Our target is a TetR/AcrR family transcriptional regulator from Rhodobacterales.

Here is its sequence: MKSVVPDPLSAEDADPRRAAILTAATEVFARYGFKRTSMEDIASAAGLSRTALYQYYRSKQDIFRSLVGWYFGQVVTRVETALEPGLPPERALAAAFAAKLGPEMRLLLDSPHGEELMDGGFDAASDLVAEGERRVATLLEQWLLNEAGAGRITLPDDDAAALAAMMVAALHGLKMTPGIGYDPLLASMGRLAALFGRGLRP

And here is our starting nanobody, numbered sequentially along the chain: QVQLVESGGGMVQPGGSLRLSCAASGFTFRLLIMSWVRRAPGKGPEWVSTILPLGVIKNYADSVKGRFTISRDNAKNTLYLQMNSLKPEDTALYYCAAQLIFDSERHWGQGTQVTVSS

Backbone model:
């Protein structure tokens, strides 16, 4: 059976220059913010001339879009791995919600310009964010259906898709909390997983 | 194929200092997120510090803030941890870890022992 959500950017990681550009851009955006970062700043950080950088990307928006695709590719993989069949629902959901963050989010959320990235950067990649969130919701829905079919959970209203979408929306809402750091966010995700998991007990 | 080799551990008295190194080979070091993680006797792994590929952004566990400094030398493919004001609680096996940005798979060294005792 094919993976529910294939990684659309896996082939891009094979090029060392592209990986260097994306790596440099991540740290530069986190340090200076999306709005204040120029293509020259990214090229310098990546060890490239501005001309060489333009052979790969036409704008910082294009670079940011590639980063968002990369991020959600990893998120989907981590969430799929975390949603093991047969775990108590509180534990499976806690693992999946934590897996959605990733270690890079610790540094990004605690960086000087973490909140600024939401303002300028997410507009540039809003379609990719929406698609990534939908891919996560599909994984949660499939897990809910499988566990209910095996009798290990009880769906409150027989609408796994709506519940999965609600979970993703709740996680998004937590991430948008002004000034939230990584550890408080992770703790809040754990509390949500416990609440959802108790609601799923047979 | 990343190979990570830690060094610089040893025995030191409380209040002392040590500098750990982690030599990386078999990969492009400047693209790696690097971390230090420690395991005290009878305990699970504890994250200590992480540094992004350019060395501009770094963070520390609360238990080590102000005493430990993470740094990297991308020309020498080496990660460092300067440990000052060491306490007996810092006694542990210290590992360096490497991963590409947004990659959940991590590569680990074998660890170097730090022992803080009278």
């Amino acid at each position: 059976m094919k993976s529910v959500v294939p990684d659309p950017l896996s082939a891009e990681d094979a090029d060392p220059r592209r990986a260097a550009i994306l790596t440099a851009a991540t740290e530069v955006f986190a340090r200076y913010g999306f709005k204040r970062t120029s293509m020259e700043d990214i090229a310098s950080a990546a060890g490239l001339s501005r001309t060489a950088l333009y052979q790969y990307y036409r704008s910082k928006q294009d670079i940011f879009r590639s980063l968002v695709g990369w991020y959600f590719g990893q998120v989907v993989t981590r969430v799929e791995t975390a949603l093991e069949p047969g775990l108590p629902p509180e534990r499976a959901l806690a693992a999946a919600f934590a897996a959605k963050l990733g270690p890079e989010m610790r540094l990004l959320l605690d960086s000087p310009h973490g909140e600024e990235l939401m303002d300028g950067g997410f507009d540039a990649a809003s379609d990719l964010v929406a698609e990534g969130e939908r891919r996560v919701a599909t994984l949660l829905e499939q897990w809910l259906l499988n566990e209910a079919g095996a009798g290990r959970i009880t769906l409150p209203d027989d609408d796994a898709a709506a519940l999965a979408a609600m979970m993703v929306a709740a996680l998004h809402g937590l991430k948008m909390t002004p000034g939230i750091g990584y550890d408080p966010l992770l703790a809040s995700m754990g509390r949500l997983a416990a609440l959802f998991g108790r609601g799923l007990r047979p | 194929q990343v190979q990570l080799v830690e060094s610089g551990g040893g025995m030191v008295q409380p209040g002392g200092s040590l500098r750990l190194s982690c030599a990386a080979s078999g990969f492009t070091f400047r693209l790696l997120i690097m971390s230090w993680v420690r395991r005290a006797p009878g305990k699970g792994p504890e994250w200590v510090s992480t540094i992004l590929p350019l060395g501009v952004i770094k963070n520390y566990a609360d238990s080590v803030k102000g005493r430990f400094t993470i740094s990297r030398d991308n020309a020498k493919n080496t990660l460092y941890l300067q440990m000052n004001s060491l306490k007996p609680e810092d006694t542990a096996l210290y590992y360096c870890a490497a991963q590409l940005i947004f990659d959940s798979e991590r590569h680990w060294g074998q660890g170097t022992q730090v022992t803080v005792s009278s």

Every structure and outcome that follows comes from computational prediction, with nothing measured at the bench.

## Round 1

We begin with three mutations in the binder: Leu54 to Phe, Ile57 to Leu and Phe102 to Leu. Together they are predicted to be damaging.

In the starting design, Leu54 and Ile57 of CDR2 rest against the target's Glu27 and make backbone hydrogen bonds to it, while Phe102 of CDR3 meets the target's Trp70, Tyr71, Gln74 and Glu104. The variant cannot be placed reliably on the target. All the replacements are still hydrophobic, so shape may be the difficulty. We keep the starting design.

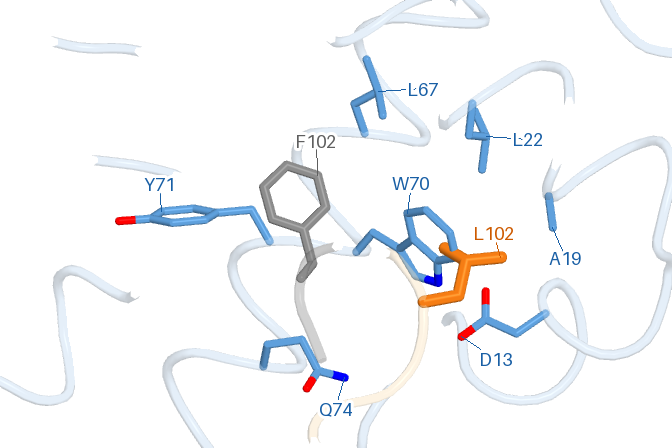
Binder Phe102 to Leu, laid onto the earlier pose, with the old side chain gray, the new one orange and target residues including Trp70, Tyr71 and Gln74 blue. These views use one predicted model apiece and draw its polar contacts as dashes; the text counts only contacts that most of the models share.

## Round 2

Next come Leu32 to Tyr in CDR1 and Leu54 to Ser in CDR2. This pair is predicted to be strongly advantageous.

Position 32 has no lasting contact with the target before or after. Ser54 keeps the backbone hydrogen bond to the target's Glu27 and adds one through its hydroxyl, plausibly a better partner for a carboxylate than leucine's hydrocarbon. The binder also shifts: its Leu31 leaves target Ala20 for Ala46, its Ile33 reaches target Thr23, and its Gly55 and Val56 lose their backbone bonds to Glu27. We cannot divide the credit, and both mutations enter the running best.

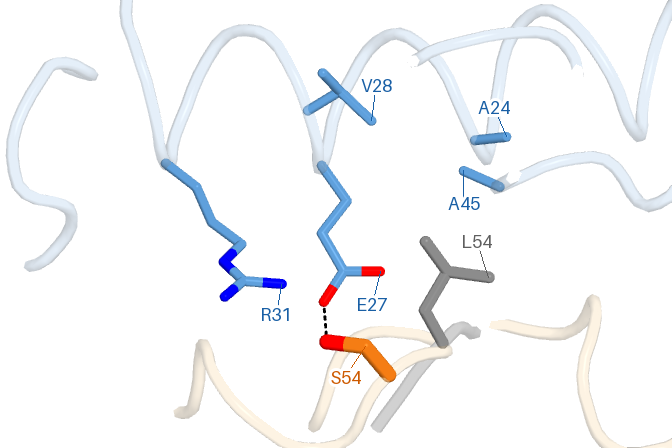
Binder Leu54 to Ser, with target Ala24, Glu27 and Arg31.

## Round 3

Now take Leu31 to Gln, Leu100 to Glu and Phe102 to Lys. The prediction is that they are severely damaging.

In the running best, Leu31 touches the target's Ala46, Leu100 covers its Ala19, Ala20 and Thr23, and Phe102 lies against its Leu22 and Trp70. No dependable complex emerges for the variant. These surfaces are mostly nonpolar and probably offer little compensation for stripping water from polar or charged side chains.

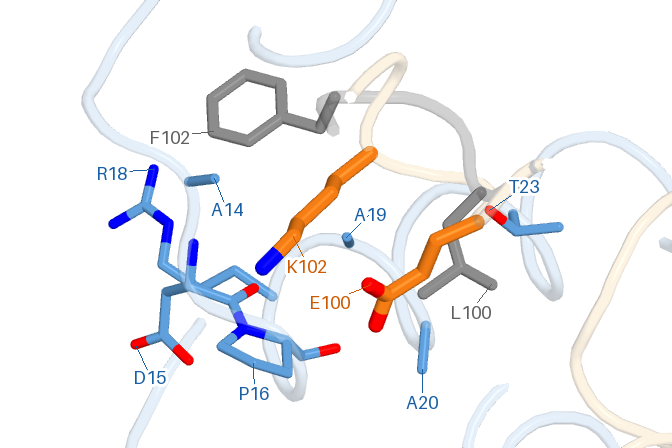
Binder Phe102 to Lys and Leu100 to Glu, laid onto the earlier pose near target Ala19, Ala20 and Thr23.

## Round 4

Pro53 to Leu in CDR2, together with Ile101 to Val in CDR3, is predicted to be damaging.

Leu53 keeps proline's contact with the target's Thr23, and even adds its Ala24 and a backbone hydrogen bond to its Glu27. The shorter Val101 holds on to target Thr23 but no longer reaches Thr26 or Trp70. That lost reach, or the loss of proline's rigidity, may outweigh the additions.

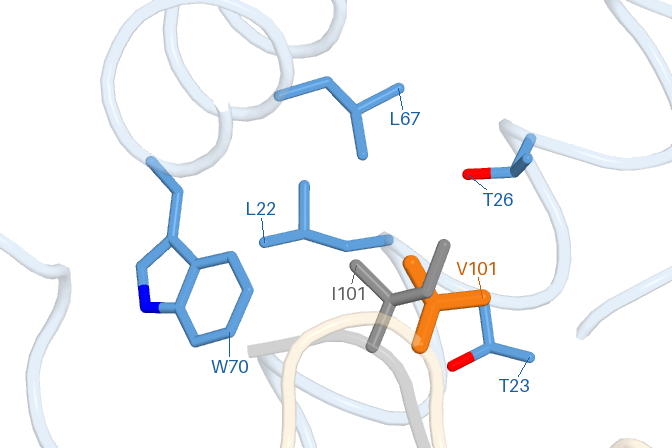
Binder Ile101 to Val, with target Thr23, Thr26 and Trp70.

## Round 5

Here two CDR2 neighbours change, Ser54 to Thr and Gly55 to Asn. The predicted effect is very damaging.

Ser54 hydrogen-bonds to the target's Glu27, which Gly55 only grazes. The variant's position is too uncertain for us to read new contacts. Threonine retains a hydroxyl, but its extra methyl might crowd the site, or the loop may need a backbone shape that comes easily only to glycine.

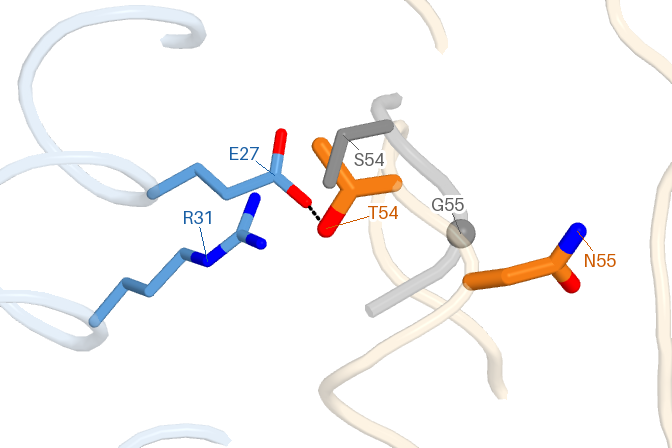
Binder Ser54 to Thr and Gly55 to Asn, with target Glu27 and Arg31.

## Round 6

What about Leu31 to Asp with Ile57 to Leu? They are predicted to be heavily damaging.

Leu31 leans on the target's Ala46, and Ile57 fits against its Ala30, Arg31 and Ser111. With both replaced, the binder finds no convincing placement. A charge beside alanine could be costly, and so could moving the branch point at 57. Leu57 also appears in round 1, but again with other mutations.

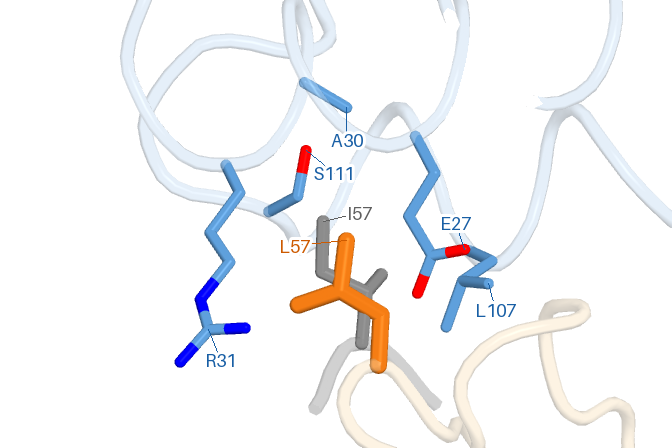
Binder Ile57 to Leu, with target Ala30, Arg31 and Ser111.

## Round 7

We turn to Thr50 to Ala in CDR2 and Ser104 to Pro in CDR3, a combination predicted to be advantageous.

The contacts do not explain it. Ala50 touches the target's Leu107 just as threonine does, binder position 104 has no stable contact either way, and the binder's Asn59 loses its packing against target Asp110. Perhaps a small nonpolar group suits Leu107, or proline steadies CDR3. Both mutations are carried forward.

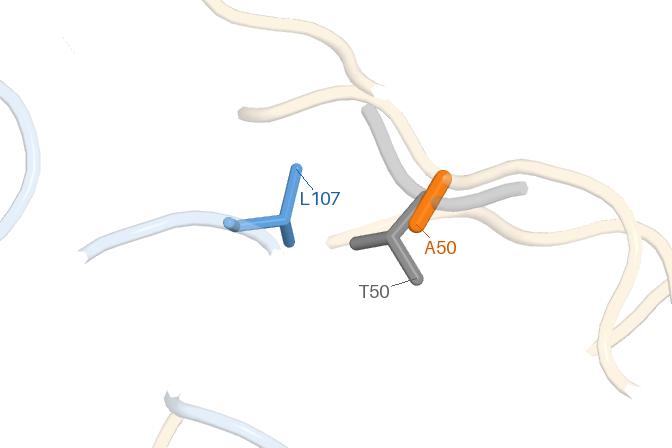
Binder Thr50 to Ala, beside target Leu107.

## Round 8

This round brings Ala50 to Glu, Lys58 to Val and Gln99 to Arg. The set is predicted to be damaging.

Glu50 gives up alanine's contact with the target's Leu107, Val58 loses a faint touch on the same residue, and position 99 stays out of steady contact. Elsewhere, the binder's Tyr60 gains a backbone hydrogen bond to target Arg106, while its Asn59 loses the hydrogen bond to target Asp110. A carboxylate next to leucine is a reasonable suspect, though it is not tested alone.

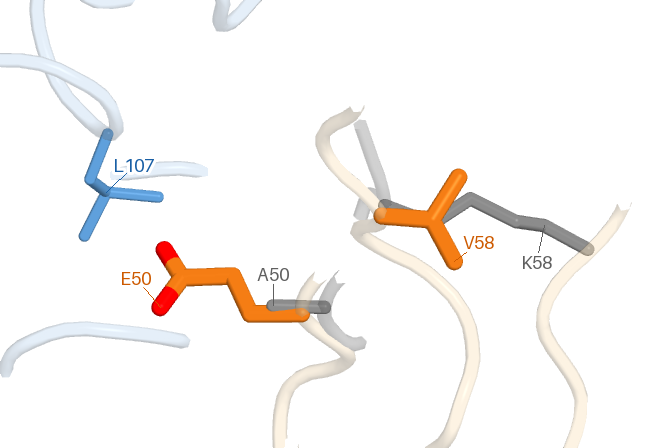
Binder Ala50 to Glu and Lys58 to Val, beside target Leu107.

## Round 9

Now Arg30 to Ser in CDR1 is paired with Ala50 to Thr. In the prediction, this is damaging.

The binder's Arg30 brushes the target's Ala45, Ala46 and Gly47, and serine loses that light contact. Thr50 still meets target Leu107. The result agrees with a preference for alanine at 50, as round 7 suggests, but the missing arginine could also account for it.

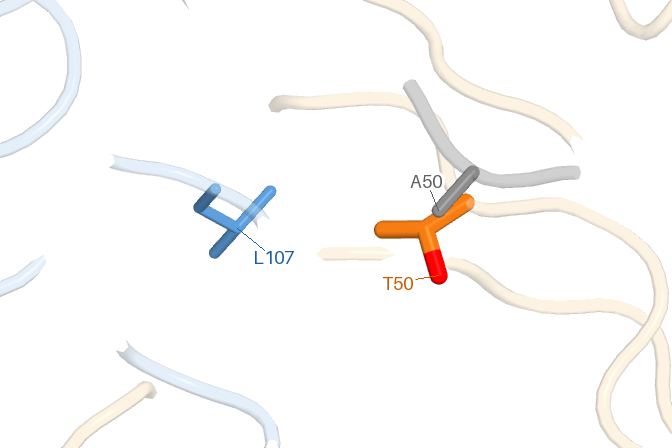
Binder Ala50 to Thr, beside target Leu107.

## Round 10

Ser54 to Tyr and Phe102 to Lys, taken together, are predicted to be severely damaging.

In the running best, Ser54 hydrogen-bonds to the target's Glu27 and Arg31, and Phe102 sits among its Leu67, Trp70, Tyr71 and Glu104. We get no trustworthy arrangement for the variant. Tyrosine probably carries its hydroxyl too far out to stand in for serine, while lysine brings a charge to a largely hydrophobic patch.

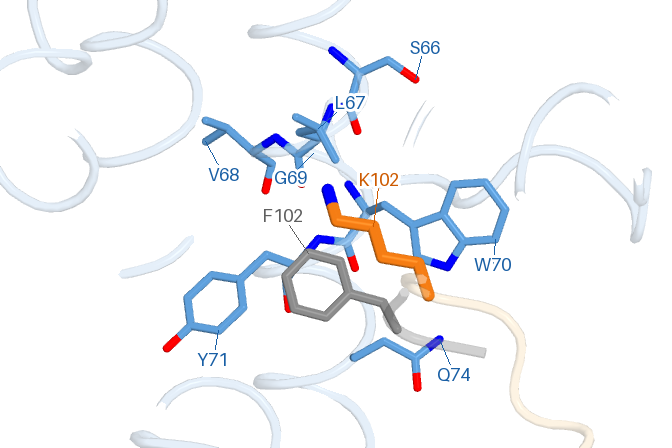
Binder Phe102 to Lys, laid onto the earlier pose near target Leu67, Trp70 and Tyr71.

## Round 11

Consider Pro53 to Lys with Leu100 to Met. These are predicted to be very damaging.

Both original residues press on the target's Thr23, with Leu100 extending over its Ala19 and Ala20. How the variant would sit is unresolved. Since Leu53 also belongs to a poorer variant, proline may help to shape CDR2, although a more flexible methionine at 100 could carry its own cost.

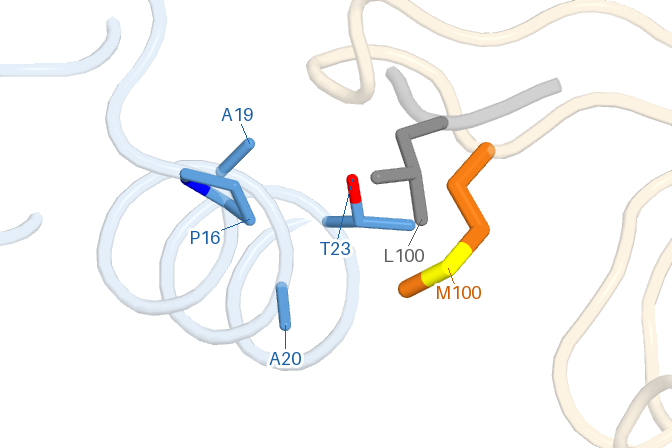
Binder Leu100 to Met, with target Pro16, Ala19, Ala20 and Thr23.

## Round 12

With Arg30 to Gly and Ser54 to Lys, the predicted outcome is strongly damaging.

The mutations remove the arginine that skims the target's Ala45 to Gly47 and the hydroxyl that bonds to its Glu27 and Arg31, and no clear binding mode remains. You might expect lysine to pair with Glu27, but it may be too long, and the nearby Arg31 could repel it.

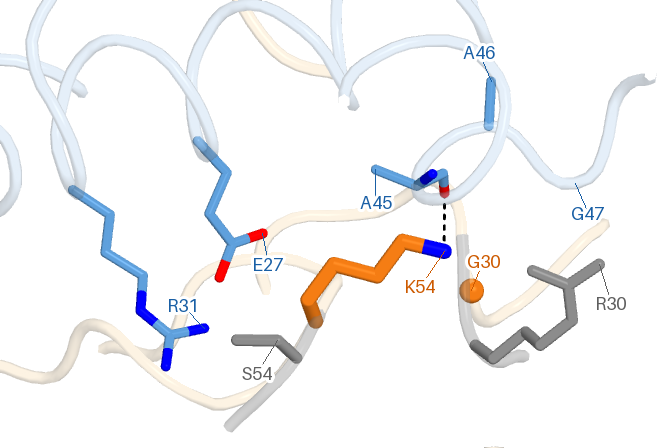
Binder Ser54 to Lys and Arg30 to Gly, with target Glu27, Arg31 and Ala46.

## Round 13

Next we have Leu52 to Phe, Gln99 to Phe and Phe102 to Gly. The trio is predicted to be advantageous.

Phe52 keeps leucine's contacts with the target's Glu27 and Leu107 and extends to its Thr26. Phe99, like glutamine, makes no persistent contact. Gly102 gives up the ring's packing and only skims target Ala19, Leu22 and Trp70. Meanwhile, the binder's Ile101 gains target Trp70 and its Asn59 settles against target Leu107 and Asp110, though its Ser54 loses the bond to target Arg31.

Fuller packing at 52 may help, as may extra room for Ile101, but neither is isolated. All three mutations join the running best.

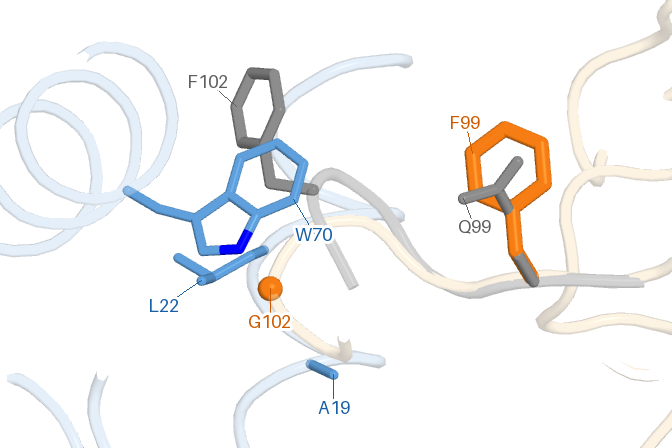
Binder Phe102 to Gly and Gln99 to Phe, with the old binder laid onto the new pose near target Ala19, Leu22 and Trp70.

## Round 14

The mutations here are Phe52 to Ala, Ser54 to Tyr and Gly102 to Val. They are predicted to be heavily damaging.

There is no reliable complex to inspect, so we reason from the running best. Alanine is unlikely to span the target's Thr26, Glu27 and Leu107 as Phe52 does. Tyrosine again puts bulk where serine bonds to Glu27, and valine may restrict CDR3 near target Trp70.

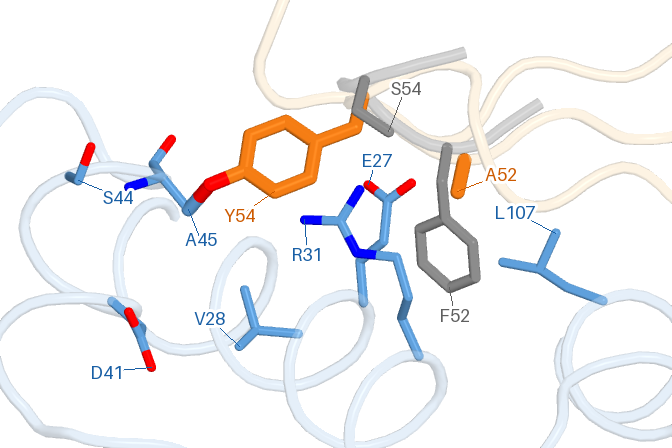
Binder Ser54 to Tyr and Phe52 to Ala, with target Glu27, Arg31 and Leu107.

## Round 15

How do Ala50 to Thr, Phe52 to Trp and Gly102 to Phe fare? The combination is predicted to be damaging.

Trp52 touches the same residues as phenylalanine, and Phe102 spreads across the target's Leu9, Ala19, Leu22, Leu67 and Trp70. But the binder moves: its positions 33 and 50 lose target Leu107, and its Asn59 stops packing against target Asp110. The added contact around Trp70 apparently does not repay what is lost around Leu107.

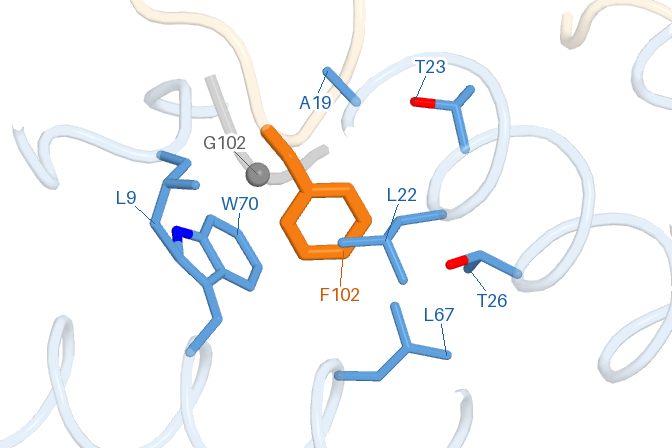
Binder Gly102 to Phe, with target Leu9, Ala19, Leu22, Leu67 and Trp70.

## Round 16

Leu31 to His, combined with Phe52 to Ser, is predicted to be severely damaging.

Both mutations make a hydrophobic contact residue more polar: Leu31 faces the target's Ala46, and Phe52 bridges its Thr26, Glu27 and Leu107. The variant has no well-defined placement. As in round 14, a small residue at 52 may leave a gap in the interface.

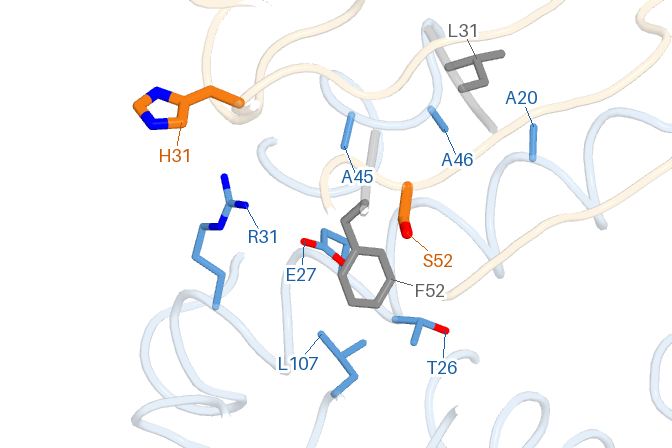
Binder Phe52 to Ser and Leu31 to His, with target Thr26, Glu27, Ala46 and Leu107.

## Round 17

Now we take Pro53 to His, Ile57 to His and Gly102 to Ile. Their joint effect is predicted to be very damaging.

Pro53 rests on the target's Thr23, Ile57 nestles against its Ala30, Arg31 and Ser111, and Gly102 lies lightly by its Trp70. The variant cannot be positioned with confidence. Polar rings may fit the CDR2 sites poorly, and isoleucine may crowd CDR3. The running best stays unchanged.

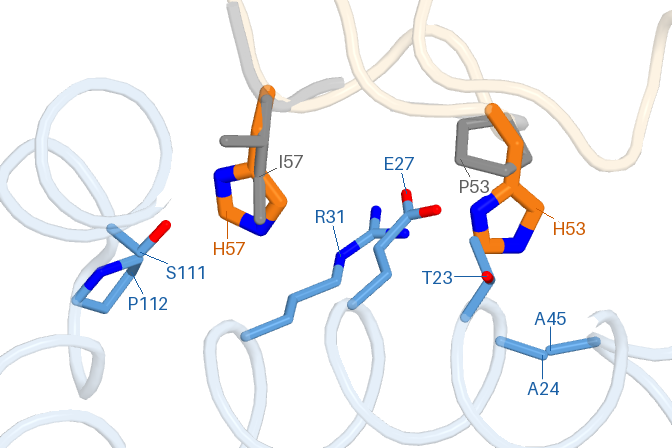
Binder Ile57 to His and Pro53 to His, with target Thr23, Glu27, Arg31 and Ser111.

## What this target wants

The best design overall comes from round 13, with a confidently predicted interface that ranks far above the start. It carries Leu32 to Tyr, Thr50 to Ala, Leu52 to Phe, Leu54 to Ser, Gln99 to Phe, Phe102 to Gly and Ser104 to Pro.

Here is its sequence: QVQLVESGGGMVQPGGSLRLSCAASGFTFRLYIMSWVRRAPGKGPEWVSAIFPSGVIKNYADSVKGRFTISRDNAKNTLYLQMNSLKPEDTALYYCAAFLIGDPERHWGQGTQVTVSS

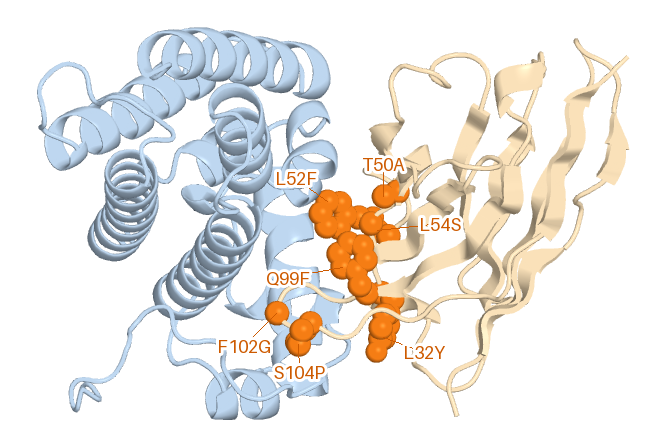
The whole final complex, with the target pale blue, the binder pale orange and side chains that differ from the start as orange spheres.

Because the mutations always come in groups, preferences at single positions are inferences. The predictions favor a mostly hydrophobic binding face with a small hydrogen-bonding residue, Ser54, at the target's Glu27. Around it in CDR2, they favor small Ala50 and aromatic Phe52 against target Leu107, rigid Pro53 on target Thr23, and branched Ile57 by target Ala30 and Arg31. The binder's Trp47 and Asn59 meet target Arg106, but are never varied.

In the other loops, the predictions favor aliphatic side chains: Leu31 on target Ala46, Leu100 over target Ala19 and Ala20, and Ile101 reaching from target Thr23 to Trp70. Binder position 102 can do without a side chain, at least alongside Phe52 and Phe99.

They argue against polar or charged replacements at binder positions 31 and 100, charge at 50 or 102, a small residue at 52, anything larger than serine at 54, and replacing Pro53 or Ile57. And they favor preserving the fit around the target's Glu27 and Leu107 over collecting extra contacts elsewhere.